The starting design was a 79-residue minibinder directed at an RNase H type-1 domain-containing protein. All structures and binding effects described here were predicted by computation, not measured.

Target sequence: MIYTNSDGGARGNPGPGAIGVIVREEGKILSKYSAHIGKLVTNNIAEYEALIKALELAAKYTKDEITCFLDSELVVNQLLGKYRVRNANLLPLFLKVQKLQENFKAIKYKHVSRWDKFQQIADELLNEEFDKG

Starting design: QSLEEELDEIEEKYIEATDEDDRDLAASKLDALFGDRDPDLERQLRRIIEKFPKNKGSEEEREEIREEIKSLIRRLMNQ

Backbone model:
Amino acid sequence: MIYTNSDGGARGNPGPGAIGVIVREEGKILSKYSAHIGKLVTNNIAEYEALIKALELAAKYTKDEITCFLDSELVVNQLLGKYRVRNANLLPLFLKVQKLQENFKAIKYKHVSRWDKFQQIADELLNEEFDKG
Amino acid sequence: QSLEEELDEIEEKYIEATDEDDRDLAASKLDALFGDRDPDLERQLRRIIEKFPKNKGSEEEREEIREEIKSLIRRLMNQ
Repeated sequence: MIYTNSDGGARGNPGPGAIGVIVREEGKILSKYSAHIGKLVTNNIAEYEALIKALELAAKYTKDEITCFLDSELVVNQLLGKYRVRNANLLPLFLKVQKLQENFKAIKYKHVSRWDKFQQIADELLNEEFDKG
Repeated sequence: QSLEEELDEIEEKYIEATDEDDRDLAASKLDALFGDRDPDLERQLRRIIEKFPKNKGSEEEREEIREEIKSLIRRLMNQ
């Protein structure tokens, strides 16, 4: 079973943004990724960008079922259909995620605490990008 | 958690919101509860959200926003 953990954030919110992503087979980390994503983004934009990257990376490992973990209540519930996407800056990213999820036979989105051990790895990757300066 | 408790939490999140993300979350929760019952809800929420950048600092301004949110919630409850 392939899992992803993704985390995005901005300093200043809005402000400089970064993402951290892992792809794992349960407890085994298969891939780690981090990057800066722009100079003026919100935390929610960064969360979507992190998930988009996670889906792109996960597609290299499977076309079957995946589970994506995020610590964003808003993004998870938008993807589950519980919240409508009314923010014009988020809608294009939401639609891109919906397109990318078509690469998989099934996808699950789960909200996790930022204290989850795998979610903390994604958070550390994110923070390391900001530490590089 | 009762509906009344959930509405109190939503109201508090609006009042304490310091950025667009917090406002989006609070608005999304209210829209999930009432959005199908009031077709004007999106416009009212957008109007309230737009006031936050102008009203971050003063207690009087936050009280005005609090009263607008309370009035909106009361109207939604009494439809």

The binder rested mainly on its second helix. Its D21 hydrogen-bonded to the target's N13 and N44 and to the backbone of N43 and N44, while D19, in the preceding loop, bonded to target N13, and E20 and D24 to target N87. Further along, binder L25 lay against target E73 and L74, K29 formed a salt bridge with E73, and S28, K29 and A32 touched target Y83. Binder D31 and G35 and the third helix's E42 engaged the target loop carrying R84 and R86.

## Step 1: D21L and S28G

With D21L and S28G, computed binding went down sharply, and the variant could not be placed reliably on the target. Leucine cannot make D21's side-chain hydrogen bonds, and glycine removes the side chain facing target Y83 and tends to loosen helices. Either could have been responsible.

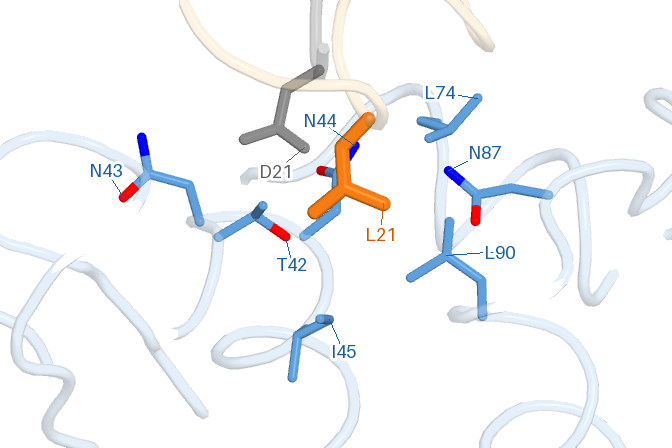
D21L overlaid on the earlier pose near target N43 and N44, with the old side chain gray, the new one orange and target residues blue. Each close-up shows one of several predicted models, with close polar atoms joined by dashes; the text follows the consensus of the predictions, so the two can differ.

## Step 2: D21I

D21I alone underperformed the starting design badly in silico, leaving no dependable binding mode. A branched hydrocarbon had replaced a carboxylate among asparagine and backbone amides, suggesting that this site needed a hydrogen-bond acceptor.

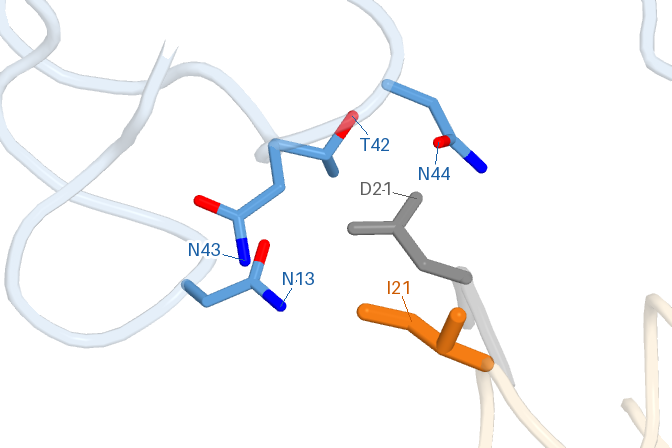
D21I overlaid on the earlier pose beside target N13, T42, N43 and N44.

## Step 3: Q44E

Q44E, in the binder's third helix, raised predicted affinity and became the best design so far. Neither side chain touched the target consistently. Elsewhere, binder E42 gained a salt bridge to target R84 and stopped resting against R86, R46 approached R84, and K29 left Y83. Extra negative charge may have suited the target's arginines, but no direct contact explained the gain.

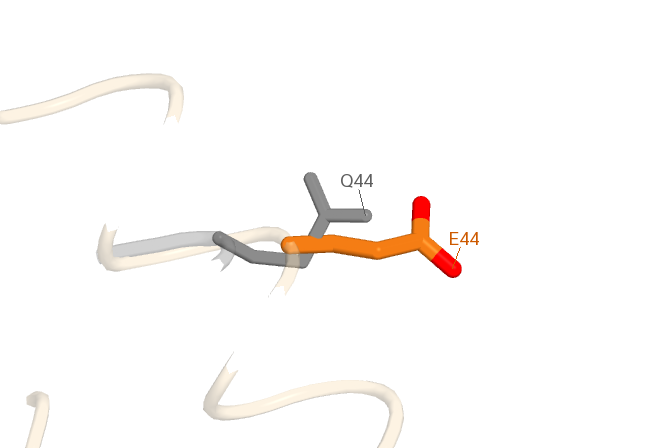
Q44E with the old binder overlaid on the new pose and no target residue near enough to draw.

## Step 4: E42F and R46K

The modelled interface deteriorated greatly with E42F and R46K. Phenylalanine gave up E42's salt bridge to target R84 and found no lasting partner. K46 lost the arginine's packing against R84 and sat near the likewise positive R86. A new bridge from binder D36 to R84 evidently did not compensate.

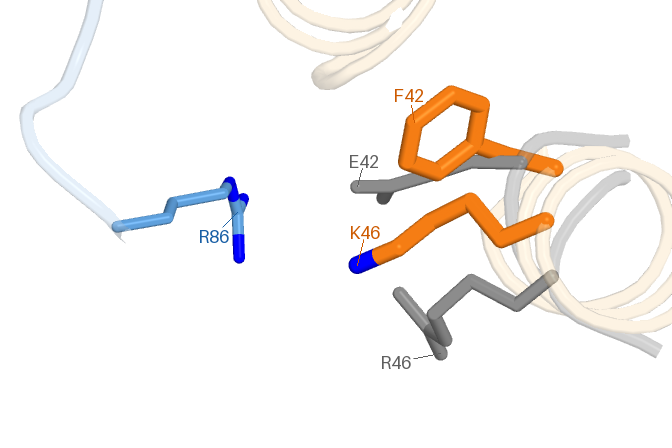
R46K and E42F near target R86, with the old binder overlaid on the new pose.

## Step 5: L25K

L25K was predicted to weaken binding severely, and the binder's position became uncertain. Although lysine might have paired with target E73, leucine had also covered L74, a nonpolar contact that probably tolerated a charge poorly.

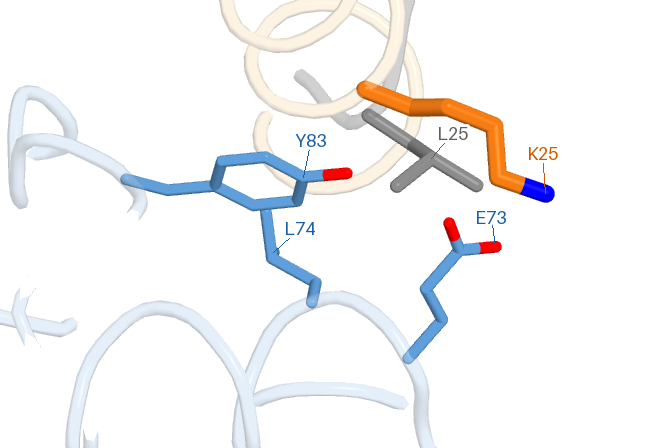
L25K overlaid on the earlier pose beside target E73, L74 and Y83.

## Step 6: D19Y

Predicted affinity fell steeply with D19Y. The ring leaned against target N13 without keeping the aspartate's hydrogen bond. Binder E20 also lost its bond to target N87 and E42 its bridge to R84, losses that apparently outweighed new contacts from K29 and D36.

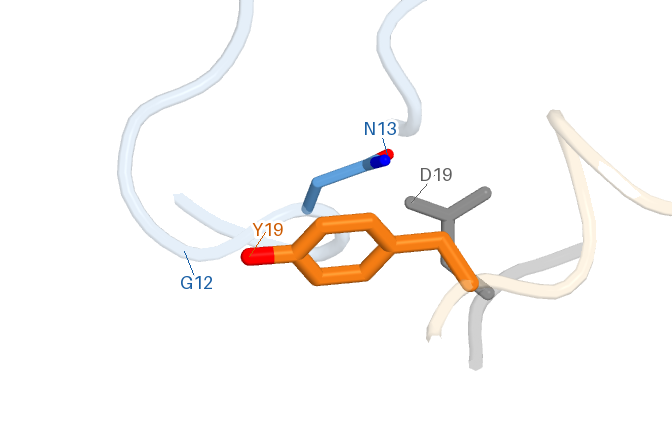
D19Y beside target G12 and N13.

## Step 7: E20K and E42D

Combining E20K with E42D sent computed binding far down, with no trustworthy pose. Lysine reversed the charge of a residue bonded to target N87, and aspartate shortened the reach toward R84. Their separate effects were unresolved.

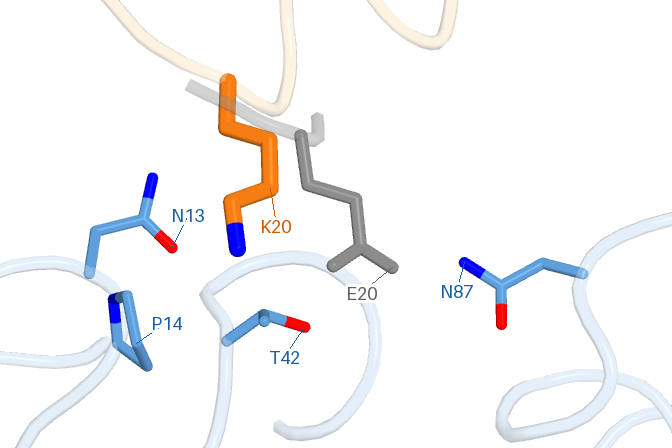
E20K near target N13, P14, T42 and N87.

## Step 8: D21Y and L25K

D21Y with L25K greatly underperformed the best design so far in silico and could not be docked with confidence. Tyrosine put a bulky ring into the polar site at target N43 and N44, but L25K had been highly damaging alone, so tyrosine's share was unknown.

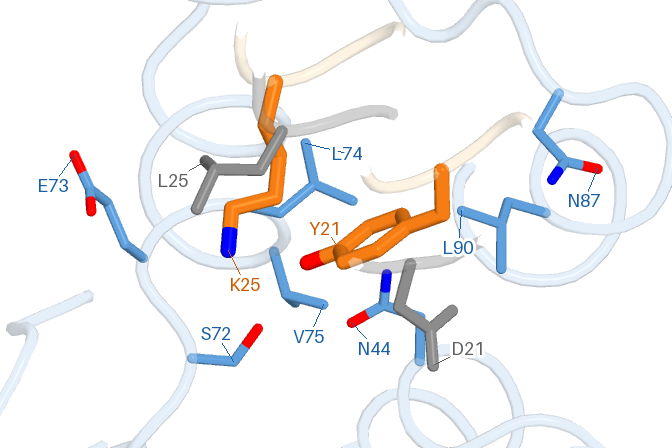
D21Y and L25K overlaid on the earlier pose near target N44, E73, L74 and N87.

## Step 9: D19H

D19H caused a large fall in predicted affinity and left the pose undetermined. Histidine, like tyrosine, replaced a small acid beside target N13 with a ring. Aspartate may also have stabilized the start of the binder's second helix, a common role for it.

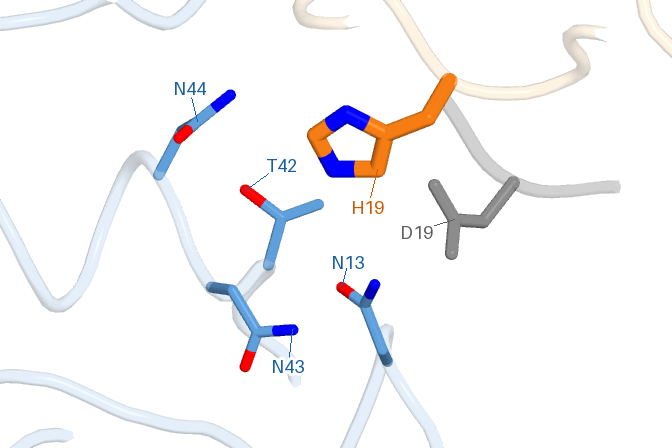
D19H overlaid on the earlier pose near target N13, T42, N43 and N44.

## Step 10: S28A and D31E

The modelled interface improved with S28A and D31E, and both were carried forward. Alanine kept the contact with target Y83, while E31 bridged to R86 alone, where aspartate had also reached R84. Binder K29 returned to Y83 and I49 met R86, though E42 lost R84. Alanine's nonpolar, helix-favoring character may have helped, but neither substitution was tested alone.

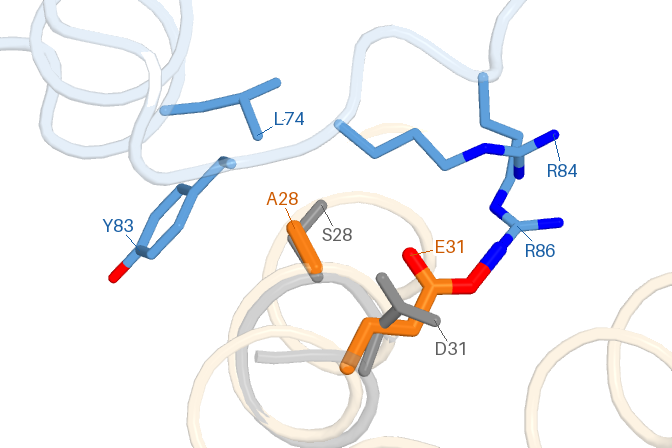
S28A and D31E beside target L74, Y83, R84 and R86.

## Step 11: K54M

K54M left computed binding essentially unchanged and was not kept. This loop position made no persistent target contact with either side chain, and the loss of binder I49's contact with target R86 carried no evident cost.

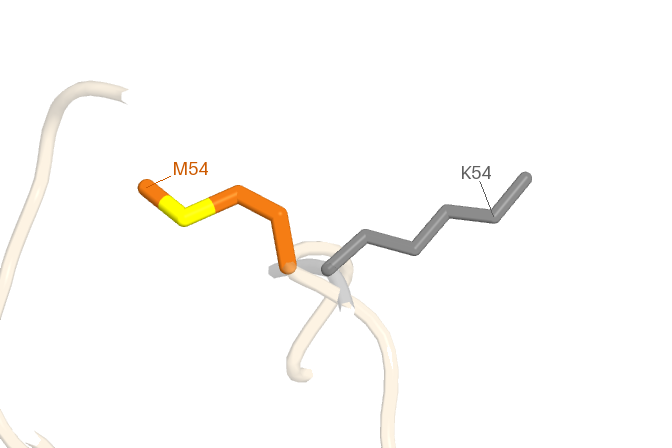
K54M, with no target residue near enough to draw.

## Step 12: D19T and I49E

D19T and I49E together were predicted to weaken binding greatly. Threonine only grazed target N13, as aspartate by then did. E49 turned a packing contact with target R86 into a salt bridge, while binder R46 left R84. These contacts did not readily explain the decline, although every earlier replacement of D19 had also fared poorly.

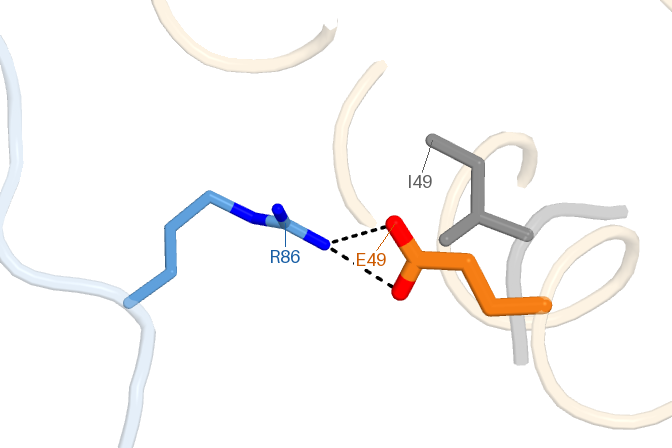
I49E beside target R86, with the old binder overlaid on the new pose.

## Step 13: R46Y

With R46Y, predicted affinity held about level, and the substitution was not adopted. Tyrosine removed a positive charge near target R84 and lay against R86, while binder E42 regained its bridge to R84 and I49 lost R86. The gains and losses may have balanced.

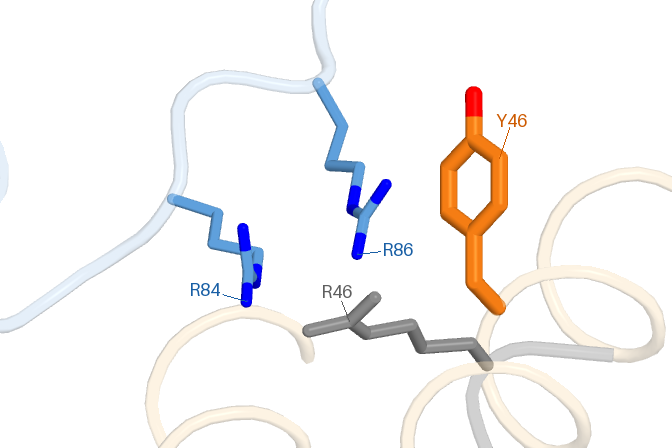
R46Y beside target R84 and R86.

## Step 14: A27Y and A32R

Computed binding went down with A27Y and A32R. Y27 rested against target R86, which alanine had scarcely reached, and R32 kept Y83 while touching K82 and hydrogen-bonding to its backbone. However, binder K29 lost Y83 and I49 lost R86. Added bulk, or more positive charge beside a basic loop, may have offset the new contacts.

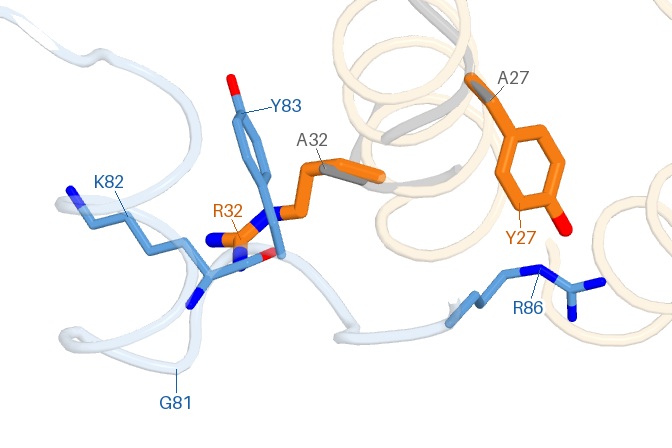
A32R and A27Y beside target G81, K82, Y83 and R86.

## Step 15: R23N and E50D

R23N with E50D outperformed the best design so far in silico and replaced it. N23, in the second helix, hydrogen-bonded to target R86, where arginine had found no stable partner. D50, in the third, kept glutamate's bridge to R84 but not to R86, and binder E31 also lost its R86 bridge. Exchanging a positive residue for a neutral acceptor plausibly suited R86, though the credit could not be divided.

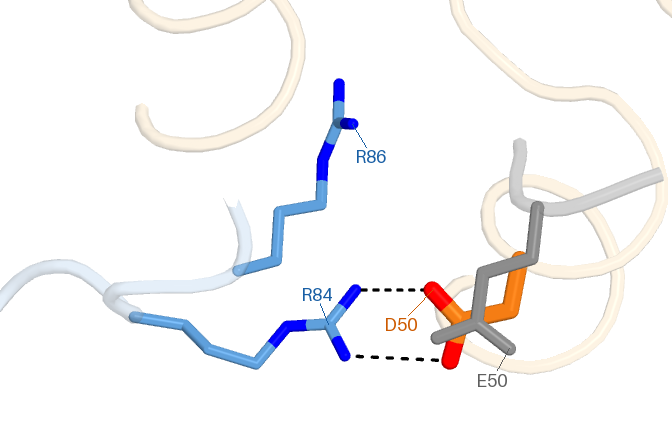
E50D beside target R84 and R86.

## Step 16: L25Q and E31D

L25Q and E31D made the modelled interface deteriorate sharply, and no reliable pose remained. Glutamine put a polar group against target L74, and aspartate shortened the side chain then bridging to R84. Since earlier designs had accommodated D31, losing the leucine was the likelier cause.

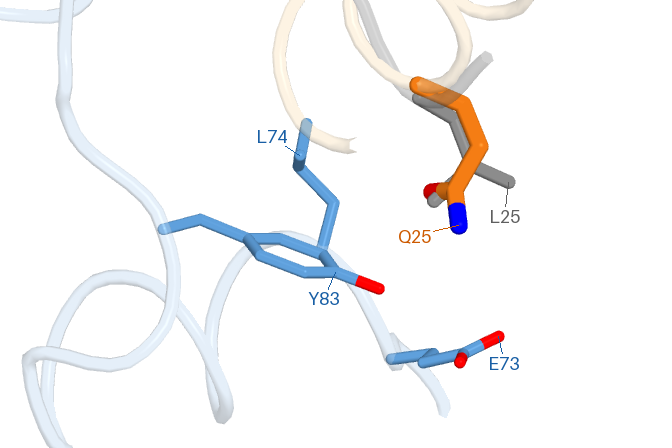
L25Q beside target E73, L74 and Y83.

## Step 17: R46Y and N78A

Predicted affinity dropped heavily with R46Y and N78A. Y46 hydrogen-bonded to target R84 and lay against R86, but binder N23 and I49 both lost R86. Position 78, in the fourth helix, stayed clear of the target. R46Y had been neutral before N23 and D50 were introduced, so it may have conflicted with them, although an indirect effect of N78A remained possible.

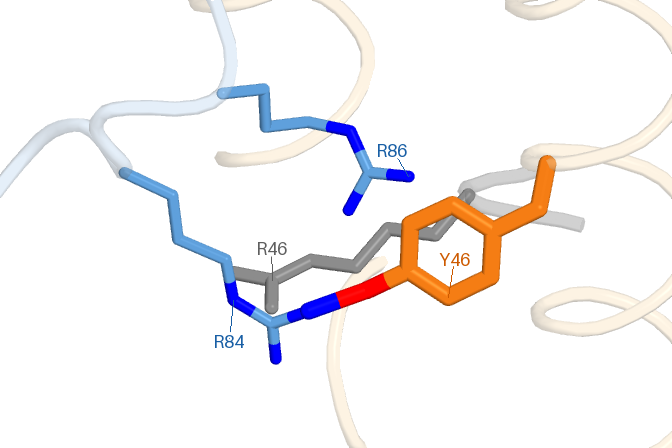
R46Y next to target R84 and R86.

## The final design and the target's preferences

The best design overall came from step 15 and carried R23N, S28A, D31E, Q44E and E50D. Its interface was modelled with confidence, and its predicted binding was far stronger than at the start.

Final design: QSLEEELDEIEEKYIEATDEDDNDLAAAKLEALFGDRDPDLERELRRIIDKFPKNKGSEEEREEIREEIKSLIRRLMNQ

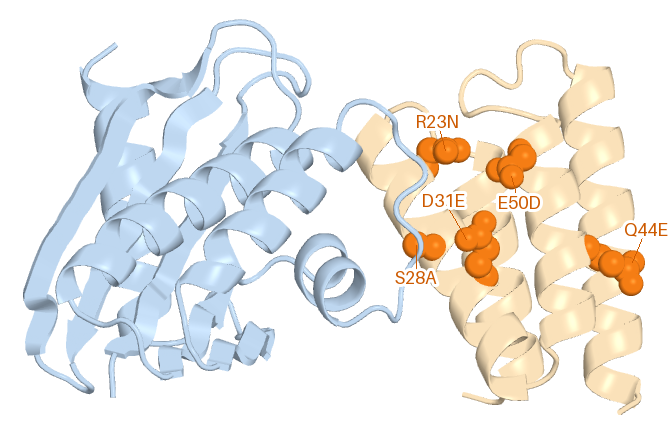
The final complex, with the target pale blue, the binder pale orange and side chains differing from the start as orange spheres.

The predictions favored a binder whose second helix carried most of the interface. That meant D21 bonding to target N13, T42, N43 and N44, acids at 20 and 24 for target N87, and nonpolar L25 over target L74, with K29 pairing with E73. Small side chains at binder positions 28 and 32 suited target Y83. Around the target's arginines, the favored design placed acids at 31 and 50 for R84, and N23 and I49 at R86, although these were tested mostly in pairs. D19 and the non-contacting E44 were also worth keeping.

The predictions argued against hydrophobic replacements for D21, charged or polar replacements for L25, and rings at position 19. They also gave no support to adding bulk or positive charge beside the target's basic loop, where extra contacts did not ensure better computed binding.